Biochemist: How does a nanobody grip a helical surface crowded with lysines and acidic side chains, with little hydrophobic area between them? That is the problem on acyl-CoA-binding domain-containing protein 1 from Oryza sativa subsp. japonica.

The target sequence is: MGLQEDFEQYAEKAKTLPESTSNENKLILYGLYKQATVGDVNTARPGIFAQRDRAKWDAWKAVEGKSKEEAMSDYITKVKQLLEEAAAAAS

The starting nanobody is: QVQLVESGGGLVQAGGSLRLSCAVSGRTSFISRMGWFRQAPGKEREFVATITIIGDRTLYADSVKGRFTISRDTAKNMVFLQMNSLKIEDTALYYCAVRDFFAIGSDPYSAKGYYWGQGTQVTVSS

The predicted pose of the binder on its target:
């Protein structure tokens, strides 16, 4: 099973993370996801009236320069970590 | 910011073993990997081993494969390096290191993107 397949699997599993998952962690996942699927940020920063979109763009910009492969690996690691934390909290 | 506290270094005869420990504290939610690098006098800091924050993937320098084992206690934010069959060329200052999810432009073998402890000395004698 390859890195791309694992990435897609964990992107699907990430949808099961609880609503209590912090905004900080959601933004980390978003930035890594965009870097893994698109590469370096390629849009202008959203305007000041689009605060949610700016936070997401800033999270993507924060990982600019990271290879797509490392972004996939880091994304998988973060989803696994959050899933383990969620499972521990449920027990 | 994170704090890194290494321990376990010392003087050991060739063929012997040592176990290095590193306690990581502070803002740890951004950490993606933990690891060990080393620096011998007059040489560049070199990669030894790294492990993902969840403990499921490890990487080793070719020079230490089969002799050194990296591991971690995820509940306690600790990382360990078990060093067996030590050789004189393993003499170096060993640095605990952490890499965050924001590290840029490098793979986990690279010293770029790691934060460092102060190091613990390992000296291997004949």
């Amino acid at each position: 099973m390859g890195l791309q397949e694992d990435f897609e699997q964990y992107a699907e599993k990430a949808k099961t993370l609880p609503e209590s998952t912090s905004n900080e962690n959601k933004l980390i996942l978003y930035g890594l996801y965009k870097q893994a699927t698109v590469g370096d940020v390629n849009t202008a920063r959203p305007g000041i009236f689009a605060q949610r979109d700016r936070a997401k763009w800033d999270a993507w910009k924060a990982v600019e320069g990271k290879s797509k492969e490392e972004a996939m690996s880091d994304y998988i690691t973060k989803v696994k970590q959050l899933l383990e934390e969620a499972a521990a909290a449920a027990s | 910011q994170v704090q890194l506290v290494e321990s376990g270094g010392g003087l050991v005869q060739a063929g012997g073993s040592l176990r290095l420990s590193c306690a990581v504290s502070g803002r740890t939610s951004f950490i993606s990997r933990m690891g060990w690098f080393r620096q011998a006098p007059g040489k560049e800091r070199e990669f030894v081993a790294t492990i993902t924050i969840i403990g499921d993937r490890t990487l080793y320098a070719d020079s230490v494969k089969g002799r050194f084992t990296i591991s971690r206690d995820t509940a306690k934010n600790m990382v360990f390096l078990q060093m067996n069959s030590l050789k004189i060329e393993d003499t170096a200052l060993y640095y605990c290191a952490v890499r965050d999810f924001f590290a840029i432009g490098s793979d986990p073998y690279s010293a770029k993107g790691y934060y460092w402890g102060q190091g613990t000395q390992v000296t291997v004698s004949s």

Structural biologist: Burying a charge costs water contacts, so the binder must offer something in return. All structures and binding changes here are a model's predictions, not observations. Numbering runs sequentially along each chain rather than following an antibody scheme. The starting design has no reliable placement on the target, so its contacts are unknown.

Biochemist: Take the binder's CDR2 and CDR3 loops. What about threonine in place of Ile53 and serine in place of Gly105?

Structural biologist: Neither original residue has a known partner. The pair gives a predicted loss and is dropped. Both replacements add a hydroxyl, and serine restricts the backbone more than glycine, but the docking is too uncertain to say what matters.

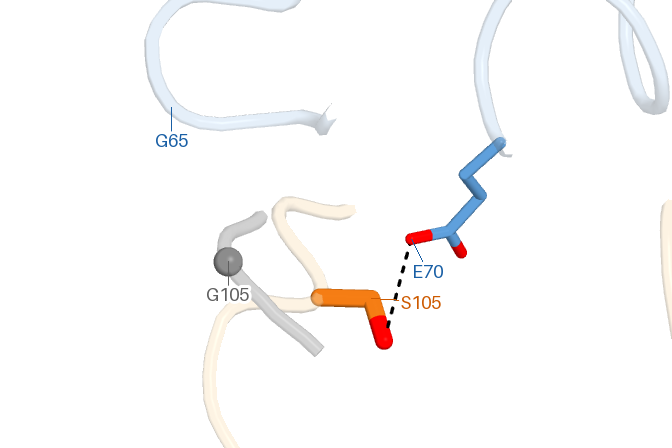
Serine in place of Gly105 near the target's Gly65 and Glu70, with old side chains gray, new ones orange and target residues blue. Here and below, any dashes link polar atoms that lie close in one sampled model; some don't hold up in repeat predictions, and the text doesn't count them.

Biochemist: In CDR1, leucine in place of Arg27 and tyrosine in place of Phe30?

Structural biologist: Their contacts are also undefined. This variant is expected to be a weaker binder than the start. It sheds a positive charge and makes a ring more polar, without finding a definite position.

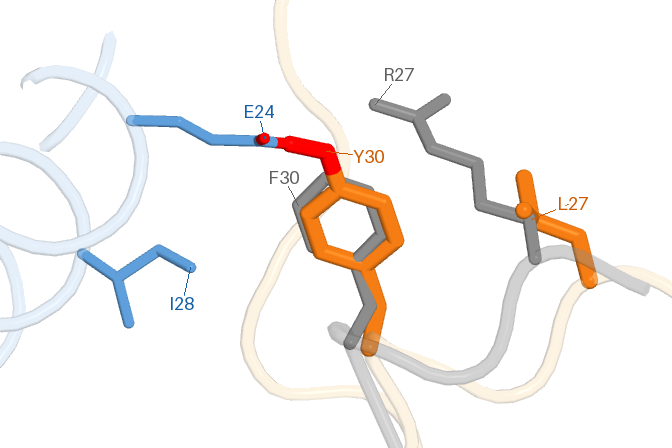
Leucine in place of Arg27 and tyrosine in place of Phe30, with the target's Glu24 and Ile28.

Biochemist: Glycine in place of Arg33 in CDR1, with tyrosine in place of Phe101 in CDR3?

Structural biologist: From two unplaced residues, the modelled interface deteriorates, and the orientation stays uncertain. Removing an entire arginine side chain might unsettle the loops, but the two effects cannot be separated.

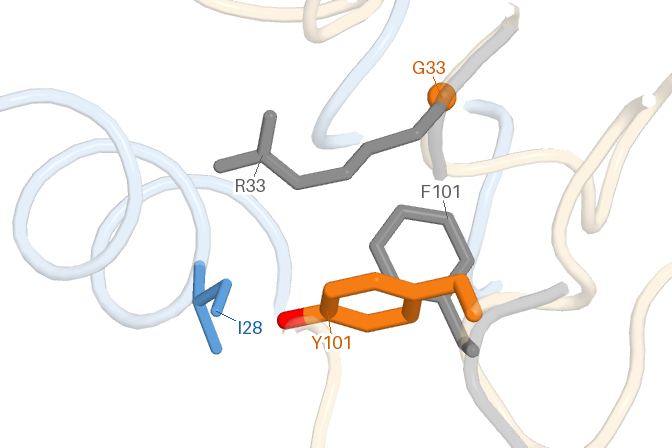
Glycine in place of Arg33 and tyrosine in place of Phe101, with the target's Ile28 and the old binder laid onto the new pose.

Biochemist: Suppose we add hydrophobic bulk, with isoleucine in place of Ser32 in CDR1 and phenylalanine in place of Ile54 in CDR2.

Structural biologist: What those two touch is unknown. The variant underperforms in silico and has no dependable pose. Extra nonpolar surface generally pays only when it meets a matching shape.

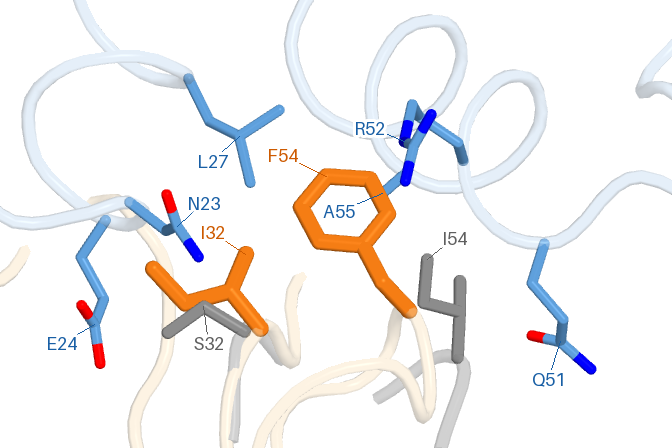
Isoleucine in place of Ser32 and phenylalanine in place of Ile54, with the target's Glu24, Leu27 and Arg52 and the old binder superposed on the new pose.

Biochemist: And leucine in place of Ile53, plus valine in place of Ile104 in CDR3?

Structural biologist: Neither isoleucine has assigned contacts. The modelled interaction gets weaker, although one replacement only moves a branch and the other trims a carbon. No trustworthy structure explains it.

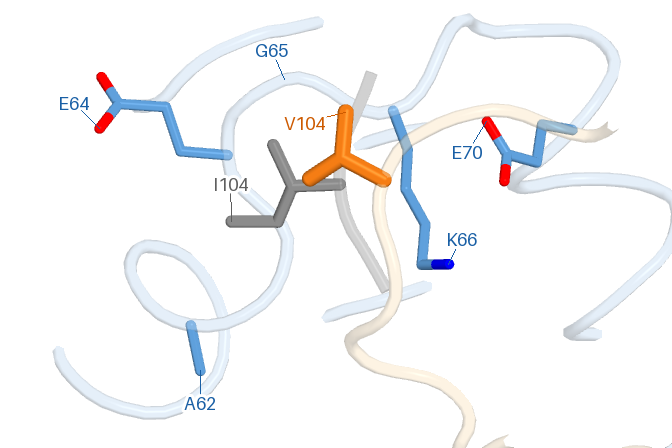
Valine in place of Ile104, with the target's Ala62, Gly65 and Lys66.

Biochemist: What of arginine in place of Ile53 and lysine in place of Arg99 in CDR3?

Structural biologist: With the original partners unknown, I can report only a predicted loss. The pair adds a positive charge and gives up arginine's broad hydrogen-bonding group at 99, and the binder remains unplaced.

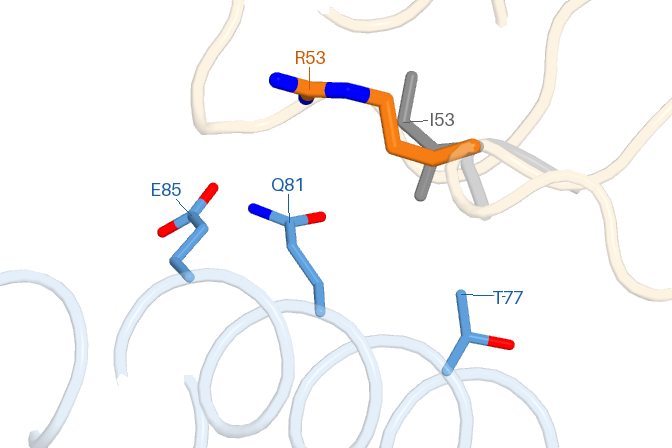
Arginine in place of Ile53, with the target's Thr77, Gln81 and Glu85.

Biochemist: Tryptophan in place of Asp56 in CDR2, and tyrosine in place of Phe102 in CDR3?

Structural biologist: Again there are no contacts to start from. We should expect a weaker binder. Trading a small acid for a large ring is drastic, but the unresolved pose cannot single it out.

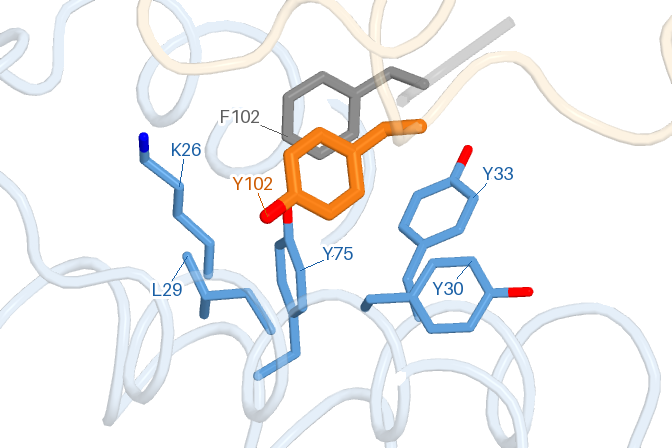
Tyrosine in place of Phe102, with the target's Leu29, Tyr30 and Tyr33 and the old binder laid onto the new pose.

Biochemist: Within CDR3, how about tryptophan in place of Phe101 and arginine in place of Asp107?

Structural biologist: Both begin without defined neighbours. The predicted binding is about unchanged, and the docking is still doubtful. The larger ring and reversed charge could each be neutral or could cancel. The start remains the best design so far.

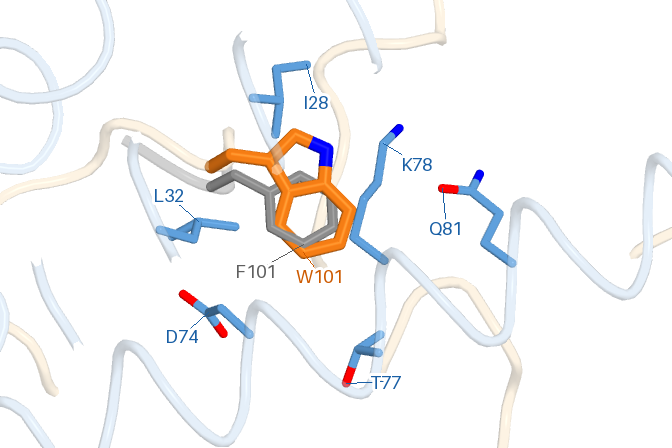
Tryptophan in place of Phe101, with the target's Ile28, Leu32 and Lys78.

Biochemist: Then methionine in place of Phe101 and alanine in place of Phe102?

Structural biologist: Neither ring has a settled location. Without them the modelled interface deteriorates. Losing that much flat, nonpolar surface is a plausible cause, though no reliable contacts confirm it.

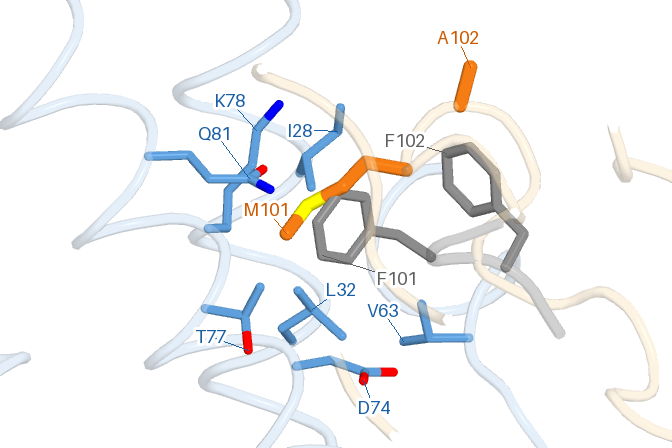
Methionine in place of Phe101 and alanine in place of Phe102, with the target's Ile28, Leu32 and Val63.

Biochemist: Serine in place of Ile54, together with alanine in place of Ser106 in CDR3?

Structural biologist: Their partners are undetermined, and the variant underperforms the start in silico. CDR2 loses a hydrophobic side chain and CDR3 a hydroxyl, with no clear binding mode to tell us which counts.

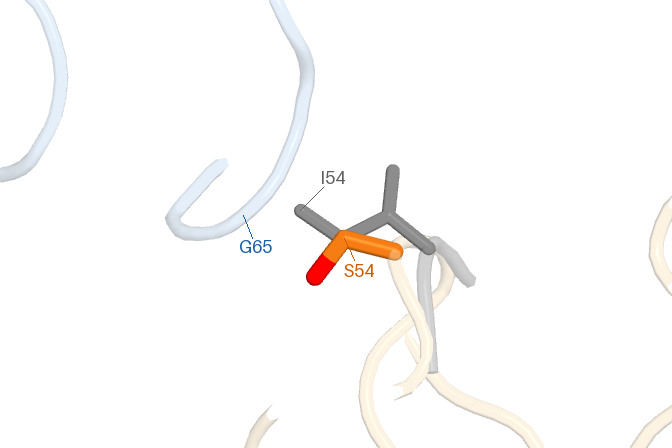
Serine in place of Ile54, with the target's Gly65 and the old binder superposed on the new pose.

Biochemist: What do acids do, with aspartate in place of Thr52 in CDR2 and glutamate in place of Phe101?

Structural biologist: The old contacts are unknown, and the modelled interaction gets weaker. Carboxylates are costly to bury without a partner, but with the pose undecided that is only a possibility.

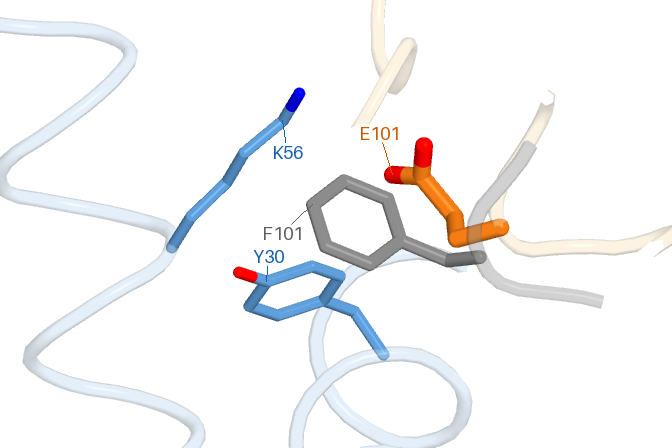
Glutamate in place of Phe101, with the target's Tyr30 and Lys56 and the old binder laid onto the new pose.

Biochemist: Arginine in place of Ile53 again, now with tyrosine in place of Ser106?

Structural biologist: Neither position is located on the target. The result is a predicted loss, with no credible docking. Both variants carrying Arg53 fall behind, although each has a second replacement.

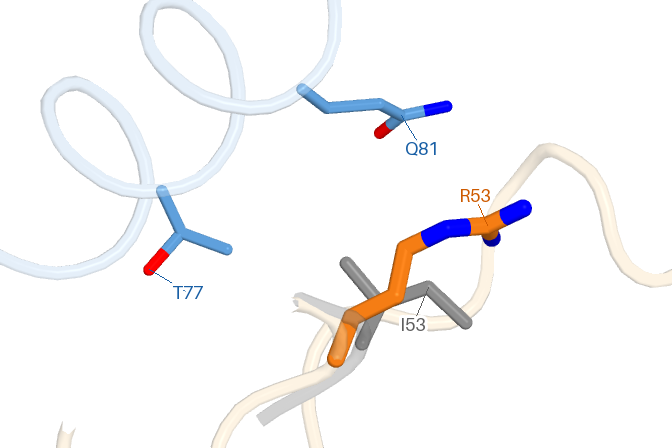
Arginine in place of Ile53, with the target's Thr77 and Gln81.

Biochemist: Glycine in place of Asp56 and histidine in place of Ser106?

Structural biologist: I cannot name a partner for either original. This is expected to be a weaker binder too. CDR2 loses a charge while CDR3 gains bulk, and the uncertain geometry leaves the cause open.

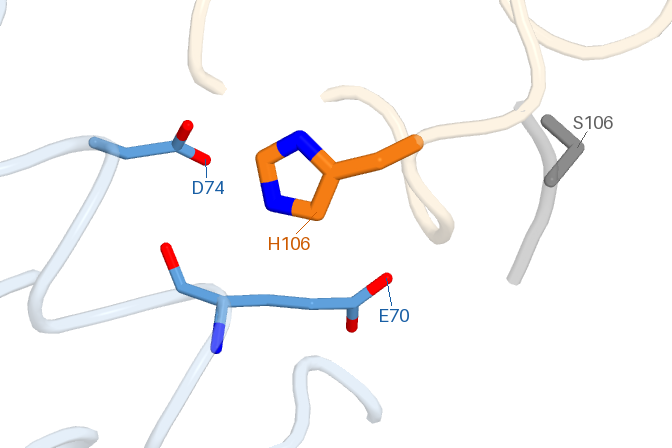
Histidine in place of Ser106, with the target's Glu70 and Asp74 and the old binder superposed on the new pose.

Biochemist: Lysine in place of Ser32 and glutamate in place of Ile104?

Structural biologist: Both lack established contacts. The modelled interface deteriorates, and nothing shows either new charge finding a partner. The starting sequence is still the best design so far.

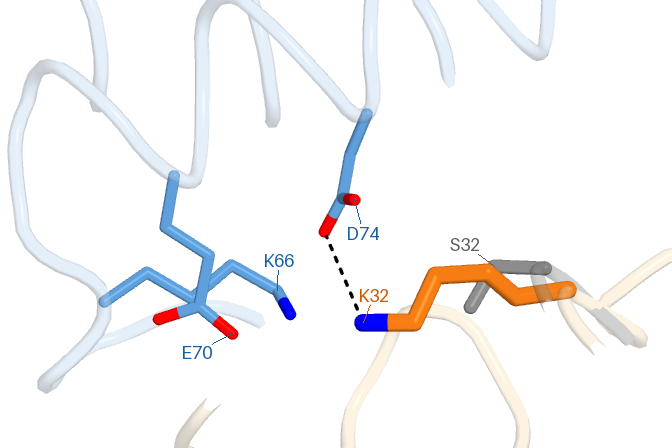
Lysine in place of Ser32, with the target's Lys66, Glu70 and Asp74.

Biochemist: Alanine in place of Ile104 and glycine in place of Ser106?

Structural biologist: Neither old side chain has a defined contact. This brings a large predicted gain and becomes the best design so far. The nanobody now has a well-defined pose, with Ala104 resting against the target's loop residue Gly65, and Gly106 just brushing the target's Glu70.

Glycine has no side chain, so the target's backbone is accessible at 65. Smaller residues probably let CDR3 lie close to it, and Gly106 may permit a turn that other residues resist. That fits the losses with valine or glutamate at 104 and alanine, tyrosine or histidine at 106, though those all come with other changes. The credit belongs to the pair.

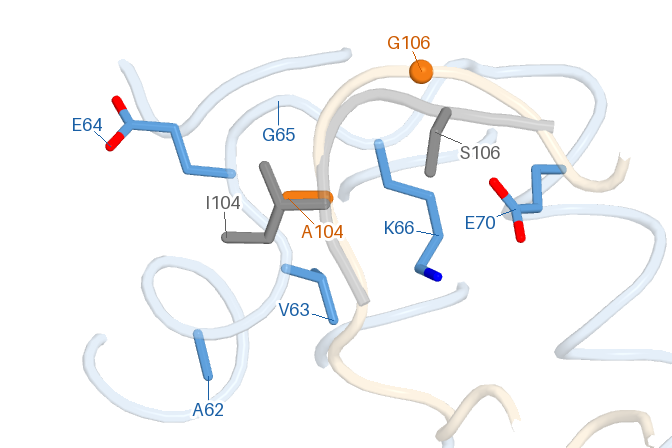
Alanine in place of Ile104 and glycine in place of Ser106, with the target's Ala62 to Lys66 and Glu70.

Biochemist: On that design, what about arginine in place of Ile53 and methionine in place of Ala104?

Structural biologist: Ile53 only grazes the target's Thr77 and Gln81, while Ala104 sits against its Gly65. The modelled interaction gets much weaker, and the defined pose disappears. Methionine may hold CDR3 away from the target's loop, but arginine at 53 appears only in losing variants and could share the blame. Both are discarded.

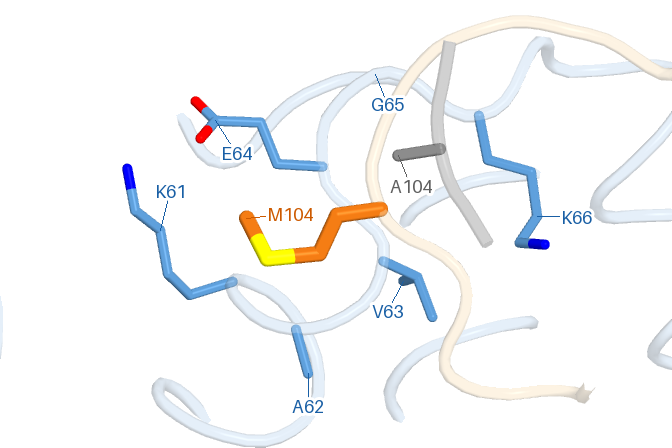
Methionine in place of Ala104, with the target's Lys61 to Lys66.

Biochemist: Asparagine in place of Thr52 and serine in place of Ile54?

Structural biologist: Thr52 makes marginal contact with the target's Thr77, and Ile54 lies against its Thr77, Lys80 and Gln81. The variant underperforms the best design so far by a wide margin in silico and can no longer be placed reliably. Even polar residues such as lysine have nonpolar stems, which isoleucine can cover and serine hardly can. That may explain the drop, although asparagine's part is not isolated.

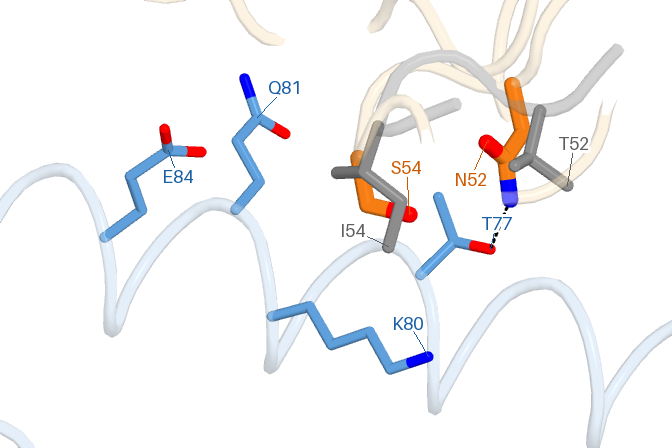
Asparagine in place of Thr52 and serine in place of Ile54, with the target's Thr77, Lys80, Gln81 and Glu84.

Biochemist: In CDR3, leucine in place of Asp100 and asparagine in place of Phe101?

Structural biologist: Asp100 lightly contacts the target's Lys66 and Asp74. Phe101 nestles against the target's Ile28, Asp74, Thr77 and Lys78, and its backbone hydrogen-bonds to Lys66. Replacing them gives a large predicted loss, and the pose becomes uncertain. Asparagine probably cannot fill the ring's space, in keeping with the losses involving methionine and glutamate there. Removing the charge at 100 may also contribute.

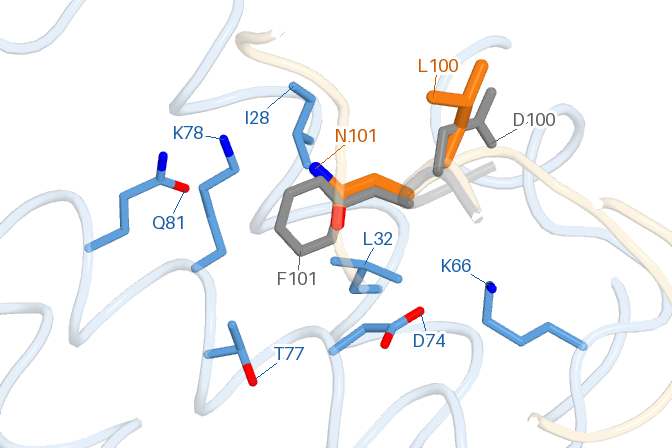
Leucine in place of Asp100 and asparagine in place of Phe101, with the target's Ile28, Lys66, Asp74, Thr77 and Lys78.

Biochemist: And tyrosine in place of Phe101, with serine in place of Asp107?

Structural biologist: Phe101 has those same contacts, and Asp107 skims the target's Glu70. The modelled interface improves, so both replacements are kept. Tyr101 retains the packing against the target's Ile28, Asp74 and Lys78 and the backbone bond to Lys66. It no longer packs against the target's Thr77, but gains a hydrogen bond to Gln81.

Ser107 still only skims the target's Glu70, perhaps relieving repulsion between two acids. Either replacement could be responsible. Tyrosine at 101 is also part of a losing variant, with Gly33 on the starting sequence, so context seems to matter.

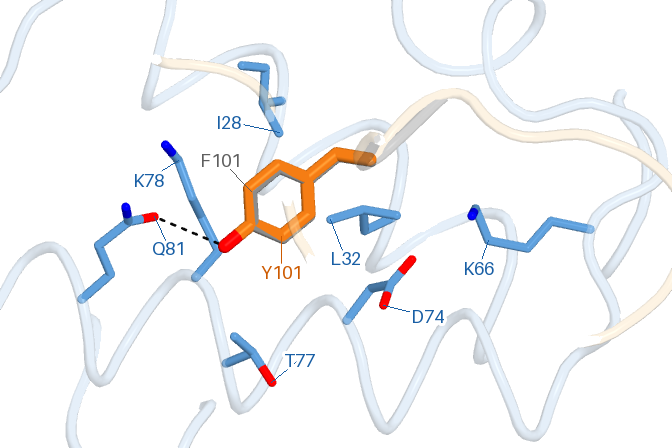
Tyrosine in place of Phe101, with the target's Ile28, Lys66, Asp74, Lys78 and Gln81.

Biochemist: Which design is best overall?

Structural biologist: That one, carrying Tyr101, Ala104, Gly106 and Ser107. It is expected to be a far stronger binder than the start, and its interface is confidently modelled.

Its sequence is: QVQLVESGGGLVQAGGSLRLSCAVSGRTSFISRMGWFRQAPGKEREFVATITIIGDRTLYADSVKGRFTISRDTAKNMVFLQMNSLKIEDTALYYCAVRDYFAAGGSPYSAKGYYWGQGTQVTVSS

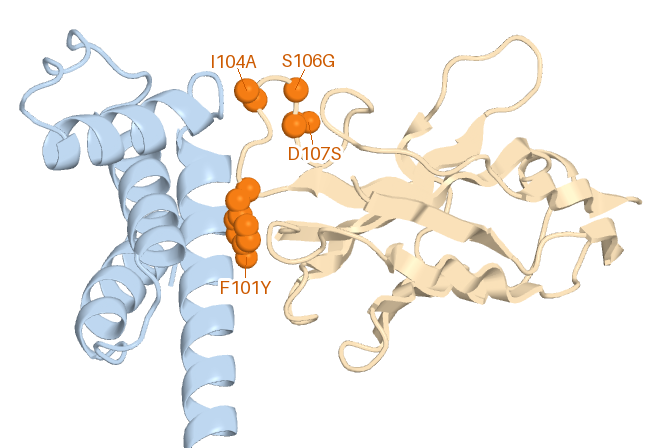
The whole final complex, with the target pale blue, the binder pale orange and side chains that differ from the start as orange spheres.

Biochemist: So what does this target want from a binder?

Structural biologist: The predictions favor a CDR3 that combines aromatic packing with a close backbone approach. The binder's Tyr101 and Phe102 meet the target's Ile28, with Tyr101 also bonding to Gln81 and Phe102 reaching Ala62. Small residues suit 104 to 106, allowing the binder's Ala103 backbone to bond to the target's Lys66, and the binder's Gly105 to pair backbone to backbone with the target's Gly65. The target's Glu70 forms a salt bridge with the binder's Arg99 and supports its Pro108, and a neutral residue seems suitable at the binder's nearby position 107.

In CDR1, Phe30 covers the target's Glu24 and Ile28. In CDR2, hydrophobic Ile54 lies against the target's Lys80 and Glu84, and acidic Asp56 forms a salt bridge with that lysine. The binder's Arg57 hydrogen-bonds to the target's Ser73 and Thr77, though its charge sits close to the like-charged Lys80.

Because the replacements all come in pairs, the cautions are inferences. The predictions favor avoiding bulk at the binder's 104 and 106, nonaromatic residues at 101, serine at 54 and arginine at 53, while preserving the two salt bridges.